The target is the hydrophobic amino acid ABC transporter periplasmic amino acid-binding protein from Gammaproteobacteria.

Target sequence: MSLKLKTMTLHVVIAGCMSMAFYAQADVKIGVAGPFTGPNATYGAQYWKGASQAVADINAAGGIKGEKIVLVQGDDACEPKQAVAVANRLVDEAKVSAVVGHFCSSSTMPASEVYDEAGILTITPGSTNPQITERGMKDLFRMCGP

Starting binder, a 68-residue minibinder: DLAAILMFVYGYYAYLQGELTEDQFTEILKNRSKEEVEEILEFFERVSKISKVAKFLAKVTEKYLKNN

Modelled complex:
């Protein structure tokens, strides 16, 4: 009785180590940050629609190196303080690998400081309007990833 | 490659707005090494089999490589 119990305990430890061989199925999380509530919510909805369609196509084409893309939404309502809170949650809680966002320049500027400190590559969608494009494209180059 | 994903997400948004243009991507591509841009091109070529937006972005990326 006691000899059989010792053998079972040892096998359980060994079996636990073998589970690590195939964890390459981790999803790639991409943050989508912008105004999903408030007076600018129409812009956020259009932004989410484009992101959702893009990710659907990427995943249908096999994802990235066999991994699927998952979107994580962050609503800043185009408010600077909410933008910082969203950025911290995307980086620290959701642990996104990159961010598309924010939308309003008043949100993008403070949020980009969080992403830059964390080394998170960021692109801003403000580039659809020539005036916004110039500001948005400038913010992208602060986020050179490893 | 994360840059390719971000370009495609943004590009799809711009496409749906009717405002997708080549010059929108010059700055992100300039921030990448030649090897990274080649990987971005390969990504867009793969997705281009099912996506007009990816086909456009493959052409943009290929043109960038030829000119830089």
């Amino acid at each position: 009785m006691s000899l059989k119990l010792k053998t079972m305990t040892l096998h359980v430890v060994i079996a636990g180590c073998m589970s690590m061989a195939f964890y390459a199925q981790a999803d790639v999380k991409i943050g989508v940050a912008g105004p999903f509530t408030g007076p600018n919510a129409t812009y956020g909805a259009q932004y989410w629609k484009g992101a959702s369609q893009a990710v659907a196509d990427i995943n249908a084409a096999g994802g990235i190196k066999g991994e699927k893309i998952v979107l994580v939404q962050g609503d800043d309502a185009c408010e600077p303080k909410q933008a910082v809170a969203v950025a911290n949650r995307l980086v620290d809680e959701a642990k996104v690998s990159a961010v598309v966002g924010h939308f309003c320049s008043s949100s993008t500027m403070p949020a980009s400081e969080v992403y830059d400190e964390a080394g998170i590559l960021t692109i801003t969608p403000g580039s659809t309007n020539p005036q916004i494009t110039e500001r948005g494209m400038k913010d992208l180059f602060r986020m050179c990833g490893p | 490659d994360l840059a390719a994903i971000l370009m495609f997400v943004y590009g799809y948004y711009a496409y749906l707005q009717g405002e997708l243009t080549e010059d929108q991507f010059t700055e992100i591509l300039k921030n990448r090494s030649k090897e990274e841009v080649e990987e971005i091109l390969e990504f867009f070529e793969r997705v281009s089999k099912i996506s007009k937006v990816a086909k456009f972005l493959a052409k943009v990326t290929e043109k960038y490589l030829k000119n830089n």

Every structure and effect described here comes from comparing computer-predicted complexes, and none has been measured.

The first step, I28L, is predicted to make the interaction neither stronger nor weaker than in the parent, the best design so far. This residue in the binder's second helix trades the target's Ile123 for Leu140 and Phe141. One hydrophobic contact seems about as useful as the other, and the parent stays.

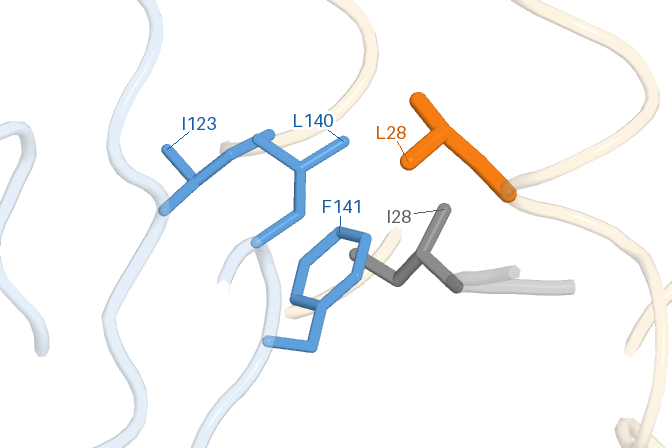
I28L beside target Ile123, Leu140 and Phe141, with the old side chain gray, the new one orange and target residues blue. Here and below, any dashes link polar atoms that lie close in one sampled model; some don't hold up in repeat predictions, and the text doesn't count them.

With Q17A, the binder is expected to hold the target less firmly than the parent does. Gln17, in the first helix, only grazes the target's Gln46, and alanine makes no lasting contact. So small a loss does not readily explain the result. The change is dropped.

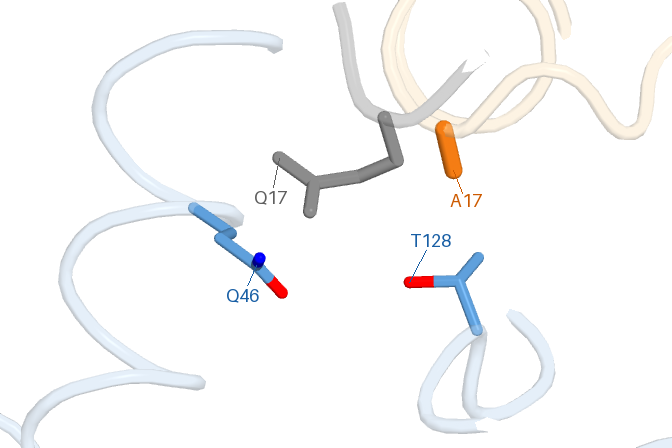
Q17A with target Gln46 and Thr128.

Y12S+L16E+R32I likely gives a poorer binder than the parent. In the first helix, Tyr12 covers the target's Gly50, Gln53 and Ala54 and hydrogen-bonds to Asp57. Serine bonds to the Gly50 backbone but no longer reaches Gln53 or Asp57. Binder Glu16 keeps leucine's contact with target Lys49, and loop position 32 remains marginal. Reduced coverage at position 12 is a plausible cost, and the set is discarded.

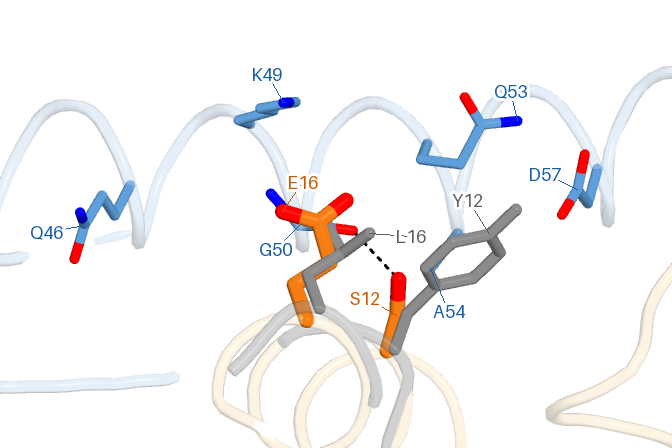
Y12S and L16E with target Lys49, Gly50, Gln53, Ala54 and Asp57.

In terms of predicted binding, Y12A+E19L+R32L is a large setback from the parent. The variant cannot be placed reliably on the target, so its contacts are unknown. Alanine removes the ring and hydroxyl of binder Tyr12, which may matter, but two loop residues also change. None is kept.

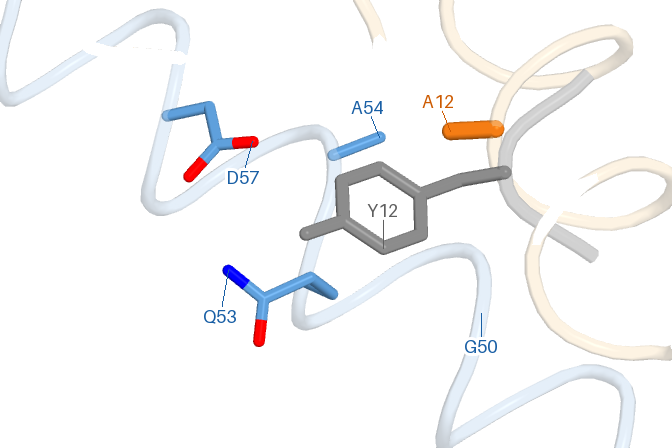
Y12A with target Gly50, Gln53, Ala54 and Asp57.

Taken together, L16V+E27L+F43L appears in the model to disfavor binding. Binder Val16 loses leucine's contact with target Lys49, while Leu27 finds target Met137. In the third helix, Leu43 meets the target's Ile58 and Ile64 as phenylalanine does, with less bulk. Either smaller side chain could be responsible, and the parent stands.

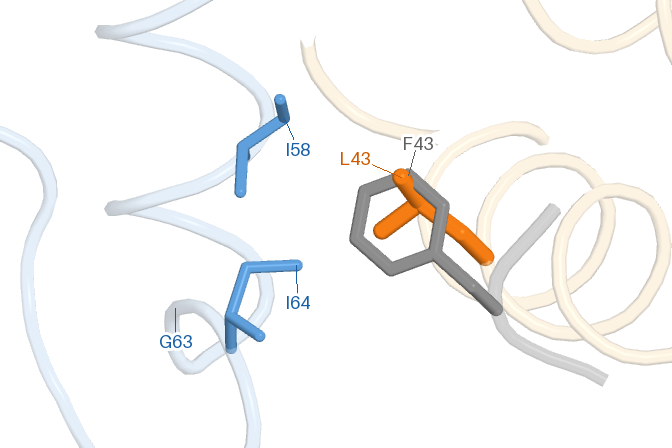
F43L with target Ile58, Gly63 and Ile64.

Relative to the parent, Y10N+L16Q+I28L makes a better predicted binder. Tyr10, in the first helix, lies against the target's Ile123 and Pro125. Asparagine instead hydrogen-bonds to Tyr47 and the backbone of Ile123 and Thr124, and touches Val100. Its short amide, both donor and acceptor, seems suited to polar groups set among hydrophobic side chains. Binder Gln16 gains a hydrogen bond to target Gln53, while Leu28 has no persistent partner. This step cannot divide the credit, and all three changes enter the new parent.

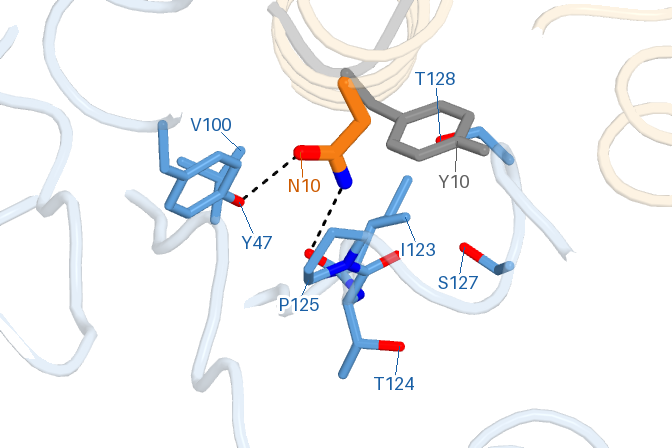
Y10N with target Tyr47, Val100, Ile123, Thr124 and Pro125.

L6M+N10I+L28Q is predicted to make the interaction much weaker than the parent's. Binder Leu6 sits deep among the target's Ile30, Ala98 to Val100, and Leu121 to Ile123, and methionine loses Ile30 and Val99. Binder Ile10 adds nonpolar contacts but cannot form asparagine's side-chain hydrogen bonds. A new bond from Gln28 to the backbone of target Phe141 apparently does not compensate, and the set is rejected.

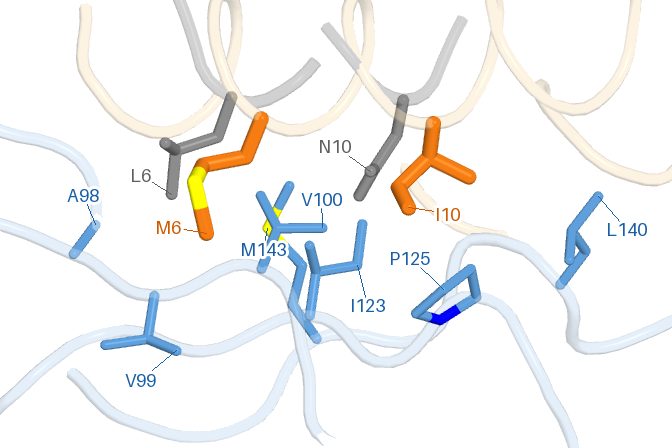
L6M and N10I with target Ala98, Val99, Val100, Ile123 and Pro125.

With D1Y+L2E+L28A, the modelled binder holds the target far less firmly. Its Tyr1 reaches target Val28 and Ile64, Glu2 keeps Ala98 but loses Ser97, and Ala28 touches Phe141. Binder Leu6 again slips from target Ile30 and Val99, and Val9 leaves target Ala54. The first helix may be seated less well, and the parent is retained.

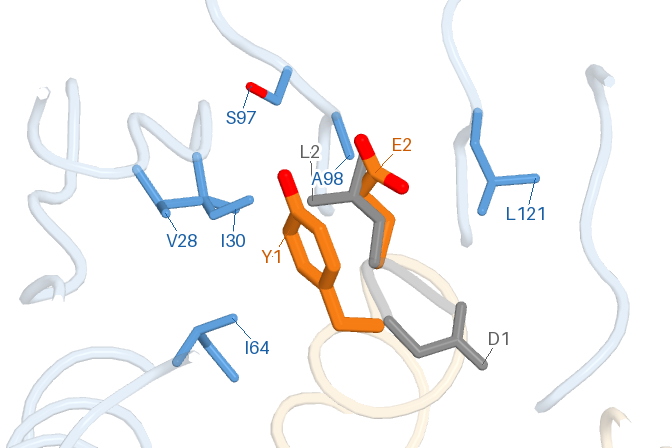
D1Y and L2E with target Val28, Ile64, Ser97 and Ala98.

E19P likely yields a far poorer binder than the parent. Glu19, in the loop after the first helix, only brushes the target's Asn129. Proline has no stable contact, and binder Asn10 loses target Val100. These differences are small for such an effect, so proline's restricted backbone may be distorting the loop. Glutamate stays.

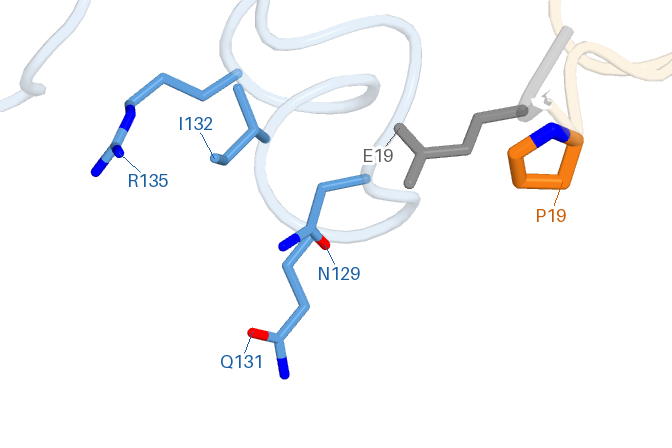
E19P with target Asn129, Gln131, Ile132 and Arg135.

For computed binding, N10Y+Q24F+K30S falls far behind the parent. Binder Tyr10 rests on the target's Ile123, Pro125 and Phe141 without asparagine's hydrogen bonds, and Leu6 loses target Ile30, Val99 and Val100. In the second helix, Phe24 gains target Phe141, while position 30 has no regular partner before or after. The damage seems to center on the first helix, and the set is abandoned.

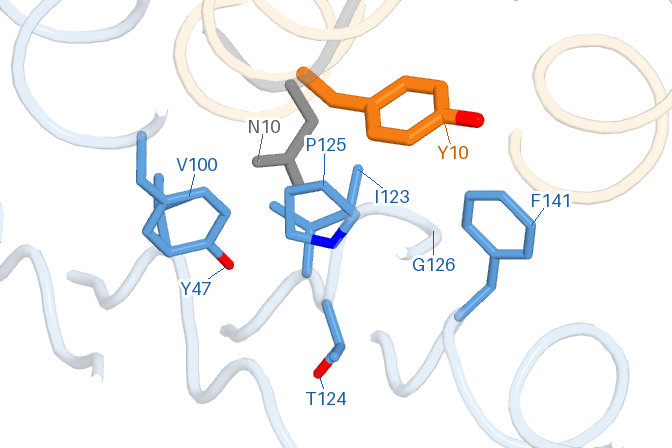
N10Y with target Tyr47, Val100, Ile123, Pro125 and Phe141.

As a group, D1V+L6P+Y13N is predicted to disfavor binding strongly. No dependable bound arrangement emerges. Proline replaces the deeply engaged binder Leu6 and lacks the backbone NH a helix needs. Asparagine removes the Tyr13 ring from the target's Gln46, Tyr47, Phe103 and Pro125. Either could be costly, and the parent remains.

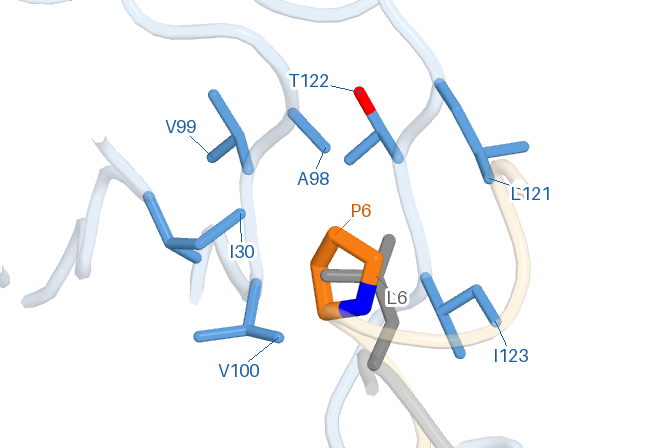
L6P, laid onto the parent's pose, with target Ile30, Ala98 to Val100, and Leu121 to Ile123.

E19L makes the design an equivalent predicted binder to the parent. Leucine contacts the target's Asn129 and Gln131, with a backbone hydrogen bond to Asn129, yet brings no clear gain and is not adopted. Its tolerance suggests that the earlier trouble at this position comes from proline itself more than from losing the charge.

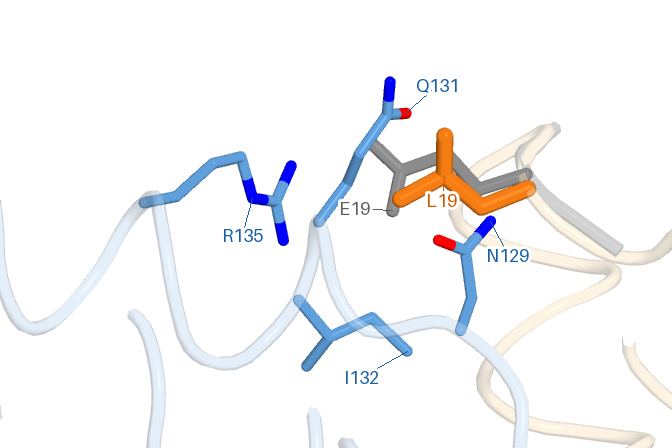
E19L with target Asn129, Gln131, Ile132 and Arg135.

Relative to the parent, N10Y makes the computed interaction much weaker. Tyrosine touches the target's Ile123 and Pro125, but the bonds to Tyr47 and the backbone vanish, and binder Leu6 again loses target Ile30, Val99 and Val100. Binder Asp1 gains a salt bridge to target Lys65, to no evident benefit. This single reversal isolates the value of Asn10, which is kept: it probably both satisfies polar groups and lets the helix settle closer.

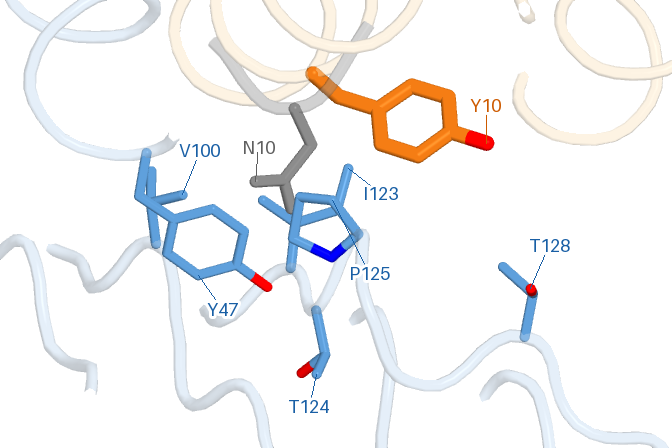
N10Y with target Tyr47, Val100, Ile123, Thr124 and Pro125.

With A14L, the binder is predicted to hold the target more firmly. Ala14, in the first helix, makes no sustained contact, and leucine just reaches the target's Pro125, which binder Asn10 now also touches. These modest additions explain the gain only partly, though leucine may help enclose the asparagine's site. The variant becomes the parent.

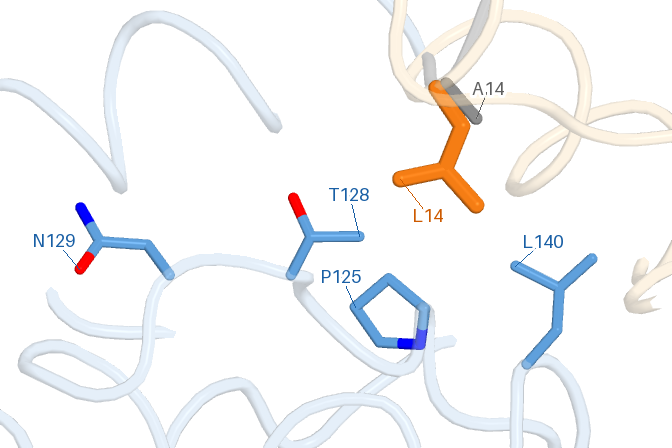
A14L with target Pro125, Thr128, Asn129 and Leu140.

N10D+G11A+Y13W is likely a far poorer binder than the parent. Aspartate matches asparagine in size, but its charged side chain cannot donate hydrogen bonds to backbone carbonyls, and the bonds at position 10 disappear. Binder Trp13 keeps the target's Tyr47, Phe103 and Pro125 but loses Gln46, and Ala11 has no steady partner. A poorly satisfied charge is a likely cost, although not isolated here. The set is discarded.

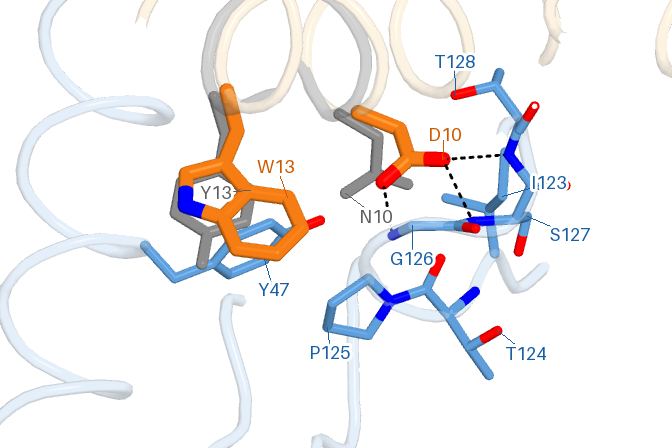
N10D and Y13W with target Tyr47, Ile123, Thr124 and Pro125.

In terms of expected binding, Y13V+Q16T+V47S is a major loss against the parent. The variant's position on the target is too uncertain to read contacts. It gives up the binder's Tyr13 ring, the Gln16 that bonds to target Gln53, and the third helix's Val47, which meets target Asp57, Ile58 and Ala61. Valine and threonine also suit helices poorly. The parent is unchanged.

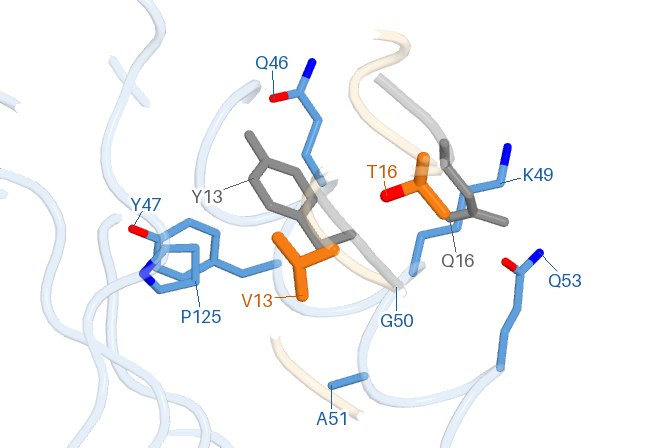
Y13V and Q16T with target Gln46, Tyr47, Gln53 and Pro125.

Taken on its own, L2K appears binding-neutral in the prediction. Leu2, at the start of the first helix, rests against the target's Ser97, while lysine only skims Ser97 and Leu121. This edge position seems not to require a hydrophobic residue, but the change is not adopted here.

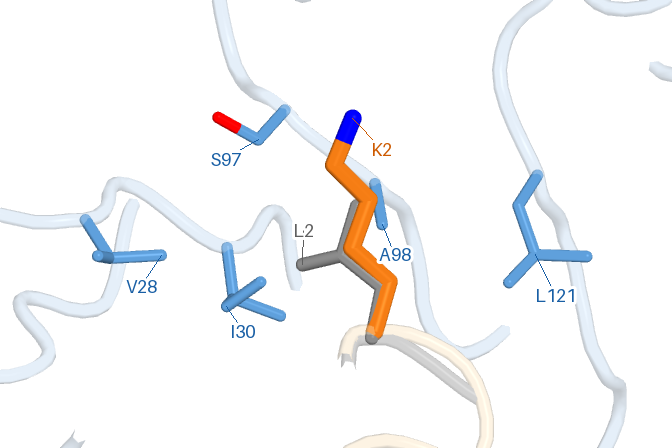
L2K with target Ser97, Ala98 and Leu121.

Relative to the parent, M7P+F25W+R46L makes a much poorer predicted binder. Binder Arg46 hydrogen-bonds to the backbone of the target's Ala61 and Gly63, where a helix ends, whereas leucine merely touches Ala61. Binder Pro7 contacts target Ile123 but may bend the first helix, and Trp25 makes no regular contact. Both the lost bonds and the proline are plausible causes, and the set is dropped.

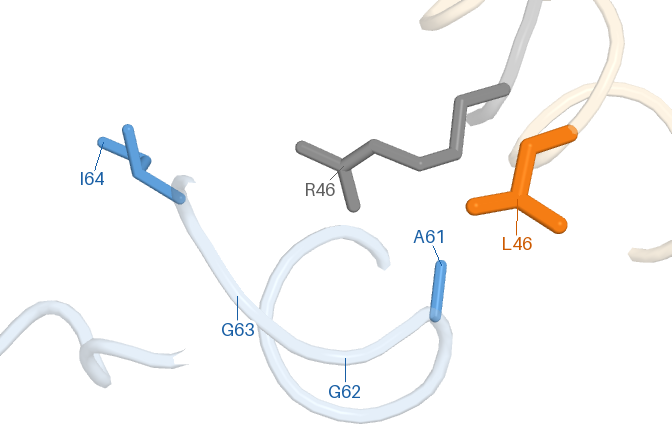
R46L with target Ala61, Gly62, Gly63 and Ile64.

L2K+F8L+Y12Q is predicted to strengthen the interaction over the parent's. Binder Lys2 meets target Ser97 and Ala98. Leu8 keeps target Ile58 but gives up phenylalanine's contacts with Ala54 and Asp57. Gln12 lies along target Gly50, Gln53 and Ala54 without tyrosine's bond to Asp57. Elsewhere, binder Gln17 engages target Gln46 and Leu28 gains Ile123 and Met143, while Asn10 loses Val100 and its Thr124 bond, and Gln16 its bond to Gln53. Since L2K alone is neutral, the slimmer residues at 8 and 12 may let the helix reseat, but neither is tested alone. All three are kept.

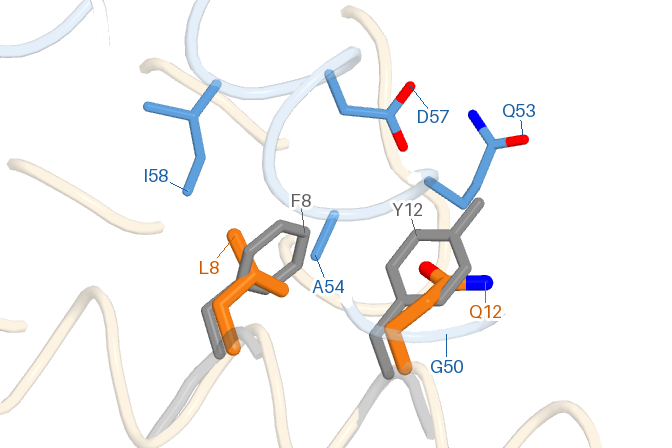
F8L and Y12Q with target Gly50, Gln53, Ala54, Asp57 and Ile58.

This design is the best overall, with a confidently modelled interface and far better predicted binding than the start. It carries L2K+F8L+Y10N+Y12Q+A14L+L16Q+I28L.

Final sequence: DKAAILMLVNGQYLYQQGELTEDQFTELLKNRSKEEVEEILEFFERVSKISKVAKFLAKVTEKYLKNN

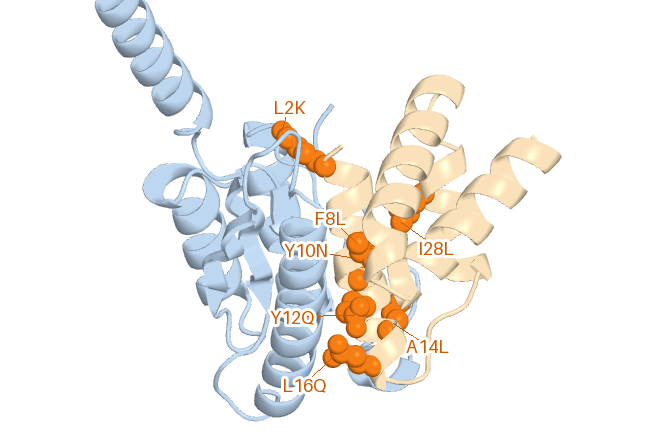
The whole final complex, with the target pale blue, the binder pale orange and side chains that differ from the start as orange spheres.

The predictions favor a binder whose first helix carries the interface. Its Leu6 fills the hydrophobic patch formed by the target's Ile30, Val99, Val100 and Ile123, and its Val9 fits against target Ala51 and Ala54. The clearest preference is for a small neutral amide at position 10, bonding to target Tyr47 and the Ile123 backbone. Leucine is favored over alanine at 14, and glutamine over alanine at 17.

Evidence from combined changes is less direct. It favors an aromatic ring at binder position 13 against target Tyr47, Phe103 and Pro125, and leucine at 8 paired with glutamine at 12, which spans the target's helix better than a very short side chain can. In the binder's third helix, the best design keeps hydrophobic Phe43, Val47 and Ile50 against the target surface from Asp57 to Ile64, with Arg46 bonding to its backbone.

Binder positions 2, 19 and 28 tolerate some variation. The predictions argue against proline in the first helix or at 19, against bulky, purely hydrophobic or acidic residues at 10, and against adding peripheral contacts at the expense of the fit around Leu6 and Asn10.